Target, the NrdI protein: MKPIRILFISIEGNTRNFITHLTQFAEKQHSEDSEKPLIEATEISEQSDFEKETKDYFCFVPTYLDGGNGIDTGVKELMTNVMGEYIAYSTNRNHLIGVVGSGNKNFNEQYCLTAKRYASDYEAPFLADYELRGVPRDEPRVYNALLERLTEVVAEEA

Starting design, a 71-residue minibinder: SYEERRERRKEELLRLLREMSPEEQRIFHGGDNVSYSPNMEEEMYKKIDQMSIEDLEDMIVVAEEIRRENQ

This is the structural model for those sequences.
């Protein structure tokens, strides 16, 4: 099976760390069953060149909020604008097959807001979420969500 | 008993958090998701008080990793 391709953005490293763990989990899965795909992940940052994506990919995007009281002040998404611009570049949105988000549940309706907005704007499913840096139990759950979606997409193309 | 095991895990996690530097605490509580929130530390302690053993063990793994990365 083709590798799971992930584009992600990380601000303080927590998303990058989760991707590292997820990649290691995929390696273990693949070693036990060659039908389980590996992960190929690319970090998108302000320093990235914008390139045309020609293969299907998943997007991991944290919701990074400027604090406030979490009650009545509108929070602002910060520091992830470049990921949205990358997805919108050229034909890149046509290859986005799913979005995974992280957030802080203390922000209620704004939990995973960026990922939910991407899913809506780019018409790709919001597949999974995890809190903050993630925990070990999130790894198999997220991996399986990606694999299930990839299998679905492959079947649709056949 | 279950409650005794849970309390031991909770105390271990709280010990790890008390030993964290300010930078480690920012990574643990906010990381890629919050630049600032006056309540986020207090809200985490409320959550920890109610966590299952499995949740606490997961959080201990995370806390230990952050400590190792930032020594």
């Amino acid at each position: 099976m083709k590798p799971i391709r992930i584009l992600f953005i990380s601000i303080e490293g927590n998303t990058r760390n989760f991707i590292t763990h997820l990649t290691q989990f995929a390696e273990k899965q693949h070693s036990e069953d060659s039908e389980k795909p590996l992960i190929e992940a690319t970090e998108i940052s302000e320093q990235s060149d914008f390139e045309k994506e020609t293969k299907d990919y998943f997007c991991f995007v944290p919701t990074y909020l400027d604090g406030g009281n979490g009650i009545d002040t509108g929070v602002k998404e910060l520091m992830t604008n470049v990921m949205g611009e990358y997805i919108a570049y050229s034909t890149n949105r046509n290859h986005l097959i799913g979005v995974v988000g992280s957030g802080n549940k203390n922000f209620n309706e704004q939990y995973c807001l960026t990922a939910k907005r991407y899913a809506s704007d780019y018409e790709a499913p919001f597949l999974a979420d995890y809190e903050l840096r993630g925990v070990p139990r999130d790894e198999p759950r997220v991996y399986n969500a990606l694999l299930e979606r990839l299998t679905e997409v492959v079947a649709e193309e056949a | 008993s279950y409650e005794e095991r849970r309390e031991r895990r909770k105390e271990e996690l709280l010990r790890l958090l008390r030993e964290m530097s300010p930078e480690e605490q920012r990574i643990f509580h906010g990381g890629d998701n919050v630049s600032y929130s006056p309540n986020m530390e207090e809200e985490m302690y409320k959550k920890i008080d109610q966590m299952s053993i499995e949740d606490l063990e997961d959080m201990i793994v995370v806390a230990e990793e952050i400590r190792r990365e930032n020594q």

A binder loop around Asp32 and Asn33 lies among three stretches of the target: Ser10 to Thr15, Pro62 to Leu65, and Ser102 to Phe107. The binder's third helix reaches target Asn106 and Glu131, and its fourth runs past target Arg133, Val135, Pro136 and Arg137. All structures and outcomes here are computed by a predictive model, not measured in the laboratory. Each mutant is made from, and compared with, the best design so far, called the working design.

Does F28E/E54K weaken or strengthen the binder's predicted grip? Binder Phe28 grazes target Leu132, while binder Glu54 forms a salt bridge with target Arg137.

Result: It weakens it greatly, and no reliable bound arrangement emerges. A lysine facing target Arg137 probably turns attraction into repulsion, though the new charge at binder position 28 may also contribute.

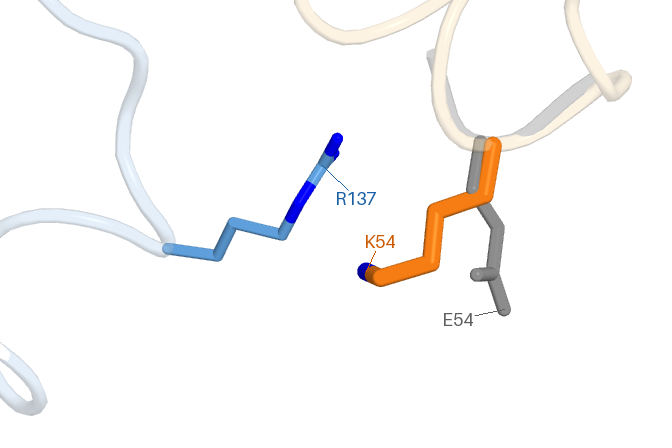
E54K beside target Arg137, with the old side chain gray, the new one orange and the target residue blue. These views use one predicted model apiece and draw its polar contacts as dashes; the text counts only contacts that most of the models share.

Does predicted binding go down after F28Y/D32F? Binder Phe28 skims target Leu132, and binder Asp32 hydrogen-bonds to target Ser10, Thr15 and the backbone from Ile11 to Thr15.

Result: Yes, it goes down. Tyr28 remains peripheral, but Phe32 lies against target Asn104 and Phe107, and binder Asn33 loses its bonds to the target backbone. A likely reason is that a phenyl ring cannot replace a carboxylate as a hydrogen-bond acceptor.

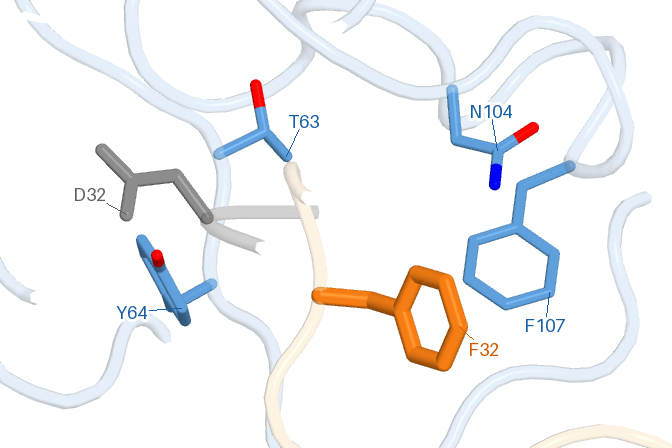
D32F near target Tyr64, Asn104 and Phe107, with the old binder overlaid on the new pose.

What would you anticipate from V34L/D58M? Binder Val34 rests on target Asn104 and Phe107. Binder Asp58 lies against target Val135 and Pro136 and pairs with Arg137.

Result: A large decline in predicted binding, with no dependable placement of the binder. Methionine cannot keep the salt bridge, and leucine may crowd the loop.

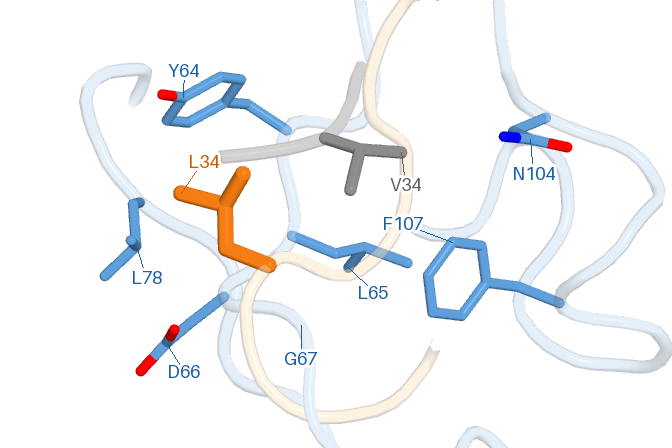
V34L overlaid on the earlier pose, near target Tyr64, Asn104 and Phe107.

How, does S37T/D58P/E69D change binding? Binder Ser37 brushes target Phe107, while binder Asp58 and Glu69 form salt bridges with target Arg137 and Arg133, respectively.

Result: It severely erodes predicted binding, leaving the complex uncertain. Proline removes a charge and may distort the fourth helix, and the shorter Asp69 may struggle to reach its partner.

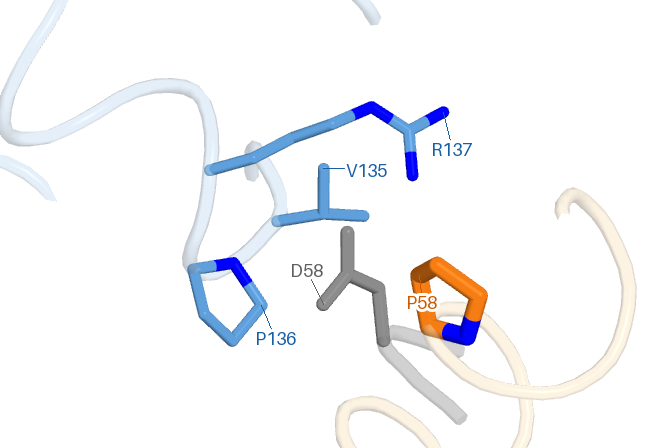
D58P beside target Val135, Pro136 and Arg137.

Is I66N/E69H expected to enhance or reduce affinity? Both binder residues meet target Arg133, Ile66 through packing and Glu69 through a salt bridge.

Result: It is expected to reduce affinity sharply, and the binder finds no convincing position. The arginine plausibly needs both a nonpolar surface along its stem and an acid at its tip.

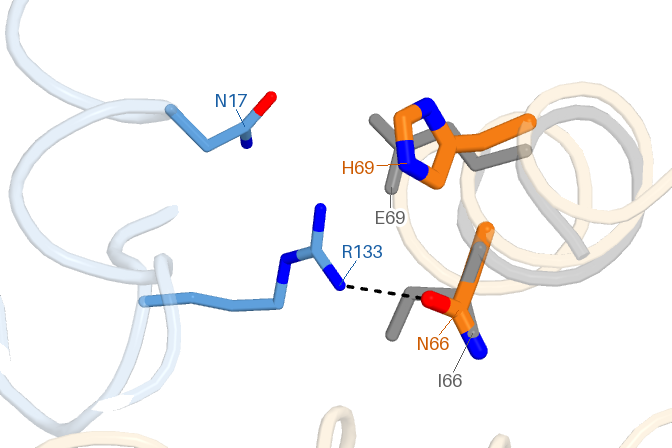
I66N/E69H near target Asn17 and Arg133.

Does I27T/V34S make the binder less effective? Binder Ile27 makes a backbone hydrogen bond to target Asn14, and binder Val34 touches target Asn104 and Phe107.

Result: No, it is predicted to be more effective, and this mutant becomes the working design. Thr27 keeps the backbone bond, while Ser34 retains only the contact with target Phe107. A small polar residue may suit this loop, but the contacts do not explain the gain.

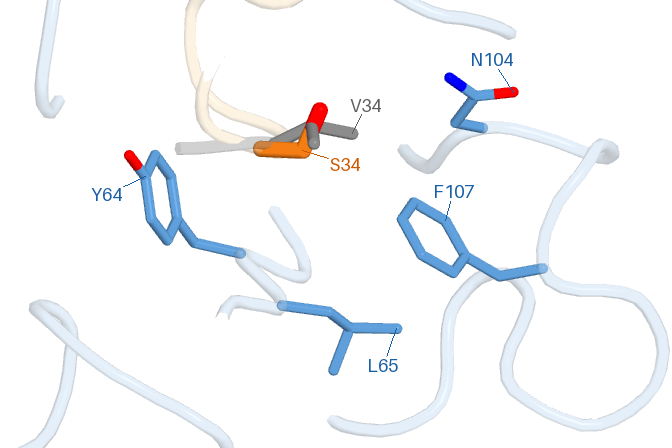
V34S among target Tyr64, Leu65, Asn104 and Phe107.

Would M59L/E69W loosen or tighten the modelled grip? Binder Met59 hardly reaches target Val135, and binder Glu69 pairs with target Arg133.

Result: It loosens it considerably. Leu59 stays marginal, Trp69 rests on target Asn17, and binder Asp58 stops packing against target Arg137. Losing the salt bridge at position 69 is a likely cause.

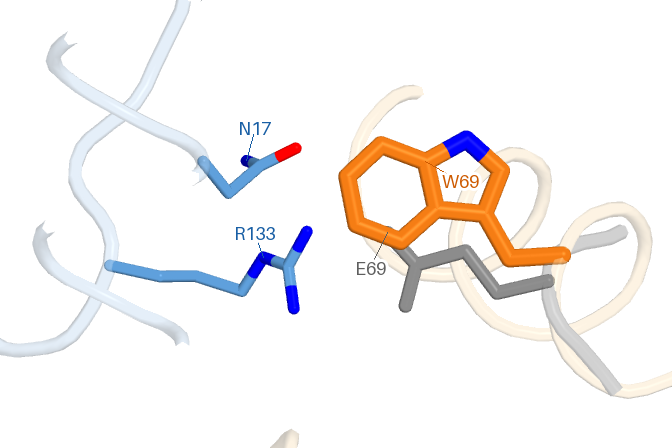
E69W beside target Asn17 and Arg133.

After S34W/M40F, does predicted binding fall? Binder Ser34 sits against target Phe107, and Met40, in the binder's third helix, grazes target Asn104.

Result: Yes, steeply. Trp34 packs against target Tyr64 and makes backbone bonds with Thr63 and Leu65, while Phe40 meets target Phe107. However, binder Asn33 and Ser35 lose their backbone bonds to target Leu65 and Tyr64, respectively, suggesting that the added bulk shifts the loop.

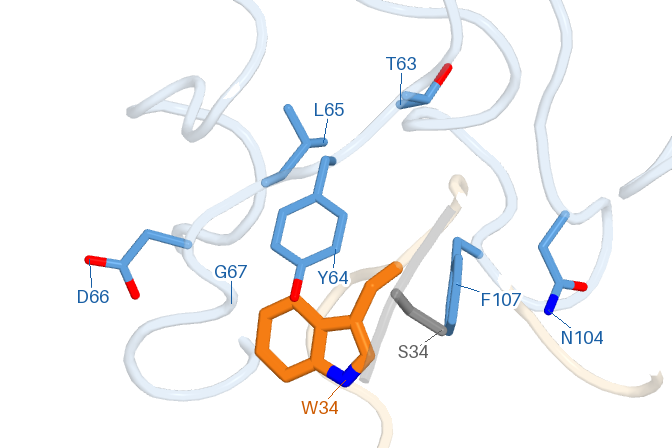
S34W near target Thr63, Tyr64, Leu65 and Phe107.

If you tried M40I/K47R/M59Q, what outcome would you expect? Binder Met40 and Met59 lightly brush target Asn104 and Val135, respectively. Binder Lys47 hydrogen-bonds to target Asn106 and pairs with Glu131.

Result: An improvement in predicted binding, and all three substitutions join the working design. Ile40 packs against target Phe107, Arg47 keeps the salt bridge without the hydrogen bond, and Gln59 stays peripheral. Binder Glu54 also gains packing against target Arg137. The nonpolar contact at position 40 may help, though its effect is not isolated.

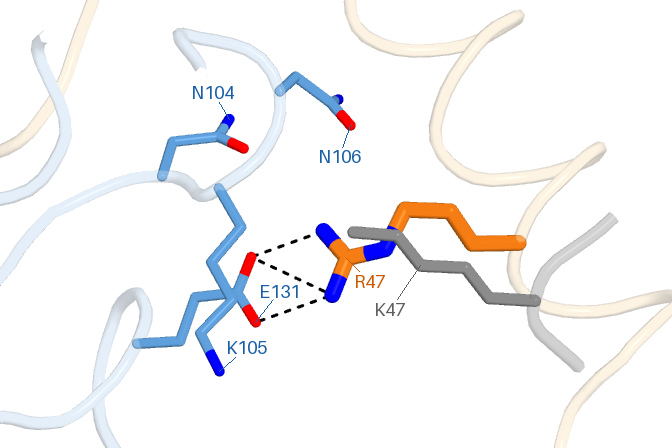
K47R near target Asn106 and Glu131.

What, briefly, does R26N/F28Y do to binding? Binder Arg26 has no consistent target contact, and binder Phe28 only skims target Leu132.

Result: It boosts predicted binding, and both substitutions are carried forward. Asn26 just reaches target Glu12, Tyr28 still skims Leu132, and binder Glu54 loses its packing against target Arg137. These contacts offer no clear explanation. Since F28Y is acceptable here, D32F probably caused the decline with F28Y/D32F.

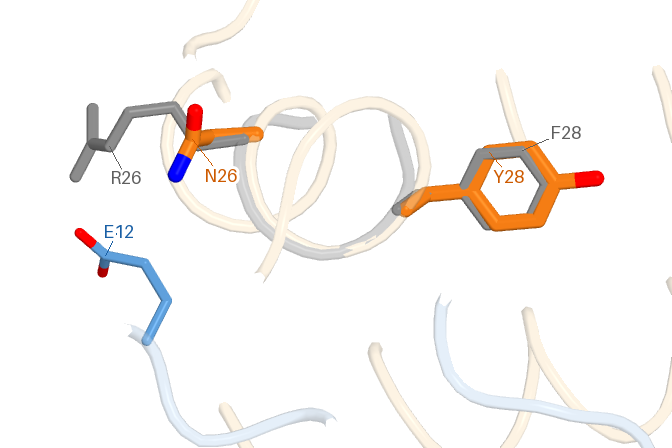
R26N/F28Y with target Glu12.

Should D55L/D58N/E65D raise or lower affinity? Binder Asp55 and Asp58 pair with target Arg137. Binder Glu65 pairs with target Arg133 and hydrogen-bonds to Asn17 and His21.

Result: It is expected to lower affinity greatly, and no trustworthy complex is modelled. Removing two acids and shortening another probably undermines the helix's match to the target arginines.

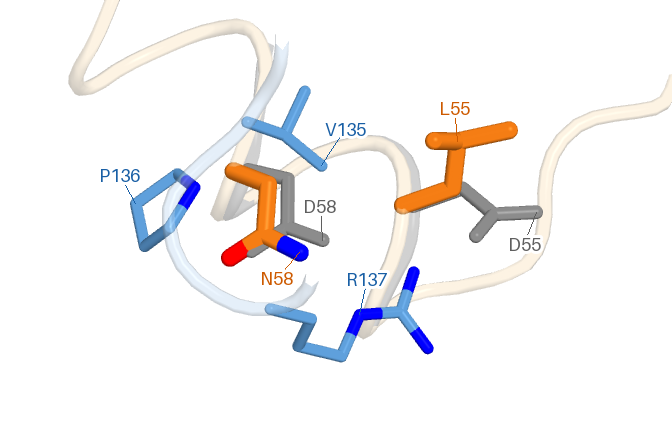
D55L/D58N overlaid on the earlier pose, beside target Val135, Pro136 and Arg137.

Is the binder less effective with S34I/I40W? Its Ser34 and Ile40 both lie against target Phe107.

Result: Yes, it is predicted to be much less effective. Ile34 touches target Gly67 and Phe107, but Trp40 has no stable target contact. Binder Ser35 trades its hydrogen bond to target Tyr64 for one to Leu65, and binder Glu43 leaves target Asn106. The larger side chains may fit poorly around the target's aromatic ring.

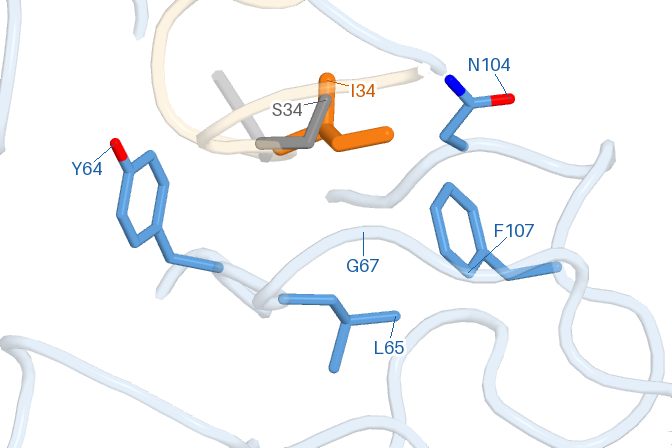
S34I near target Tyr64, Gly67 and Phe107.

Does G30M/I40F/D58W strengthen or weaken the computed hold on the target? Binder Gly30 grazes target Leu132, Ile40 rests on target Phe107, and Asp58 pairs with target Arg137.

Result: It weakens it drastically, leaving the binder's position unresolved. Every substitution adds bulk and one removes a salt bridge, so crowding and lost attraction are both plausible.

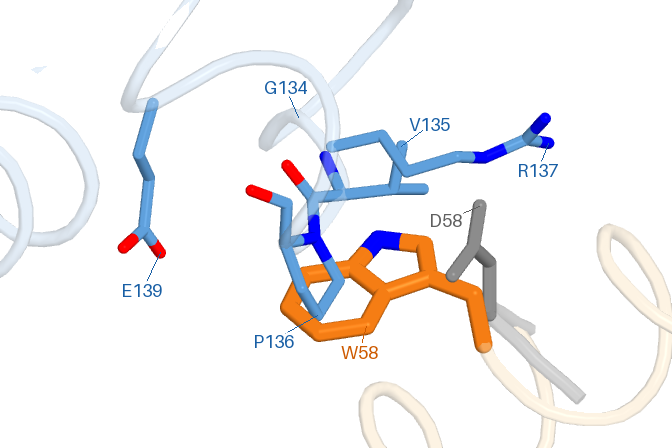
D58W overlaid on the earlier pose, near target Val135, Pro136 and Arg137.

Does modelled binding drop with G30N/E54N/D58M? Binder Gly30 and Glu54 now make only glancing contact with target Leu132 and Arg137, respectively, whereas binder Asp58 packs and pairs with that arginine.

Result: Yes, it drops a long way, with no reliable docking. Every mutant replacing Asp58 has fared badly, which suggests that this acid matters, although it is never changed alone.

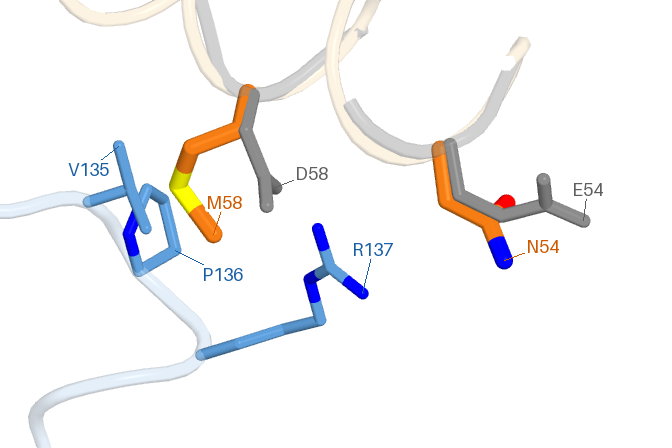
E54N/D58M overlaid on the earlier pose, beside target Val135, Pro136 and Arg137.

What outcome would you foresee for N33L/M44L? Binder Asn33 hydrogen-bonds to target Thr63, Leu65 and Ser102, while binder Met44 scarcely meets target Leu132.

Result: A major decline in predicted binding, without a credible bound structure. Leucine is close to asparagine in size, but its side chain cannot hydrogen-bond, which probably unseats the loop.

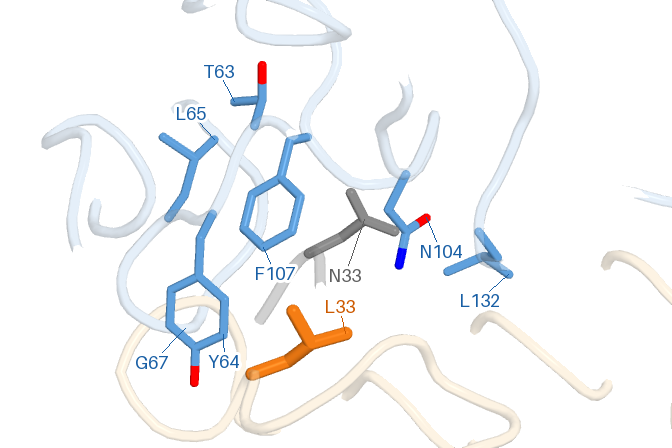
N33L overlaid on the earlier pose, near target Thr63, Leu65 and Leu132.

In short, how does D32E/E54Q affect binding? Binder Asp32 hydrogen-bonds into the target stretch from Ser10 to Thr15, and binder Glu54 brushes target Arg137.

Result: It erodes predicted binding badly. Glu32 keeps those bonds and even adds contacts, and Gln54 stays marginal, but binder Thr27 loses its backbone bond to target Asn14. The longer acid may push the binder's backbone outward, or the lost charge at 54 may matter. The contacts alone hardly explain so large a fall.

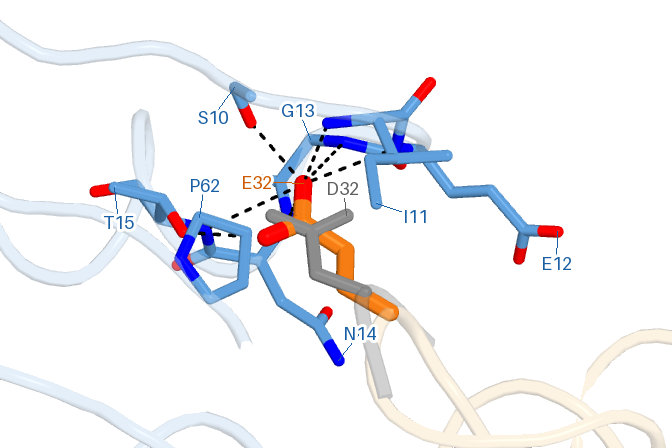
D32E among target Ser10 to Thr15 and Pro62.

Is G31L/E43D likely to enhance or reduce affinity? Binder Gly31 lightly touches target Glu12, Asn14 and Tyr64, and binder Glu43 rests against target Asn106.

Result: A large reduction is expected. Leu31 only grazes target Phe107, and Asp43 hardly reaches Asn106. Binder Asp32 loses target Ser10 and approaches the like-charged Glu12, while binder Thr27 loses its bond to target Asn14. Glycine may allow a loop shape that leucine cannot adopt.

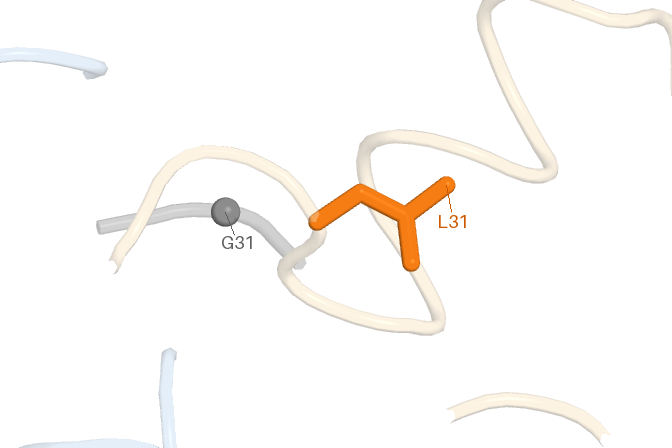
G31L, with the old binder overlaid on the new pose and no target residue near enough to draw.

Does S34V/R47K leave the binder less effective? Its Ser34 touches target Phe107, and its Arg47 pairs with target Glu131.

Result: Yes, far less effective in the prediction. Both contacts survive, and Lys47 regains a hydrogen bond to target Asn106, so the contacts do not account for the loss. Because both substitutions restore starting residues, Ser34, Arg47 or both appear to be valuable.

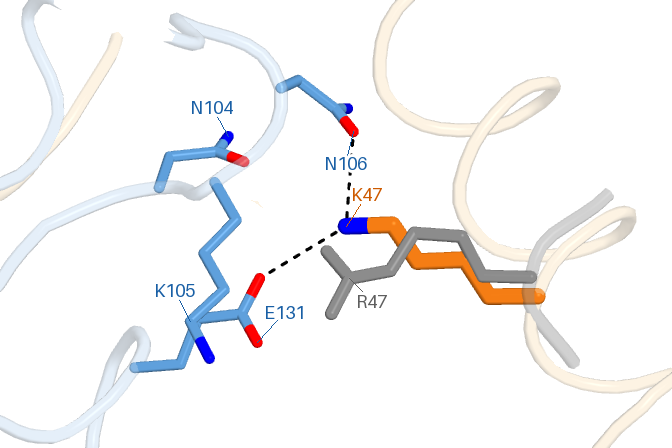
R47K near target Asn106 and Glu131.

Will N33L/V62D weaken or strengthen the predicted grip? Binder Asn33 bonds to target Thr63, Leu65 and Ser102, and binder Val62 lies against target Arg133 and Val135.

Result: It weakens it severely, and the binder cannot be placed with confidence. As with N33L/M44L, lost side-chain hydrogen bonds are a likely cause, and a charge beside nonpolar target Val135 may add to the cost.

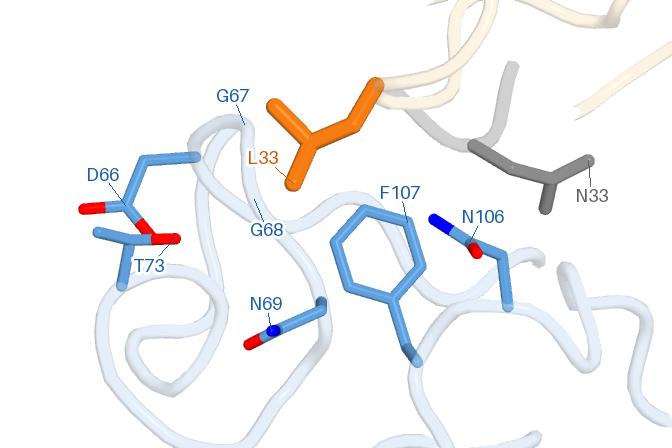
N33L overlaid on the earlier pose, near target Gly67, Asn106 and Phe107.

The best design overall combines I27T/V34S, M40I/K47R/M59Q and R26N/F28Y. It is predicted to bind far better than the starting design, and its interface is modelled with confidence.

Final sequence: SYEERRERRKEELLRLLREMSPEEQNTYHGGDNSSYSPNIEEEMYKRIDQMSIEDLEDQIVVAEEIRRENQ

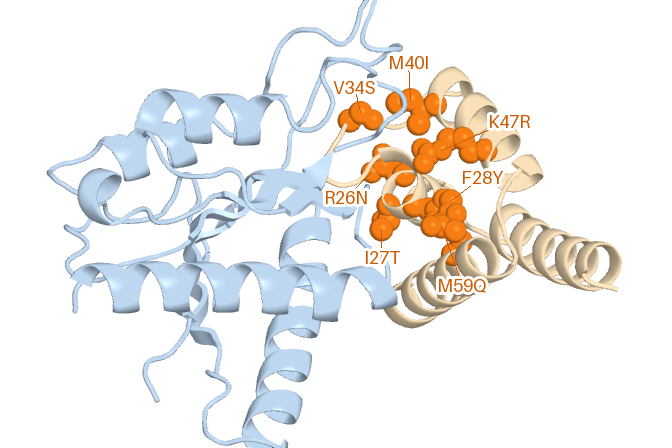
The final complex, with the target pale blue, the binder pale orange and side chains that differ from the start as orange spheres.

The predictions favor a compact, polar binder loop. Asp32 offers a short acid to target Ser10 through Thr15, and Asn33 offers an amide to target Thr63 and Ser102. Small Gly31 and Ser34 flank this pair, with backbone bonds from binder Thr27 and Ser35 on either side. On the third helix, the favored combination places medium-sized, nonpolar Ile40 against target Phe107, Glu43 against target Asn106, and positive Arg47 opposite target Glu131.

Along the fourth helix, the predictions favor acids interspersed with nonpolar residues. Binder Asp55 and Asp58 face target Arg137, binder Glu65 and Glu69 face target Arg133, and binder Val61, Val62 and Ile66 cover target Pro136, Val135 and Arg133.

Because the substitutions come in groups, preferences at single positions remain inferences. Taken together, the predictions argue against removing or shortening the fourth helix's acids, putting proline in that helix, lengthening Asp32, making position 32 or 33 nonpolar, enlarging positions 30, 31 or 34, or placing an aromatic ring at position 40.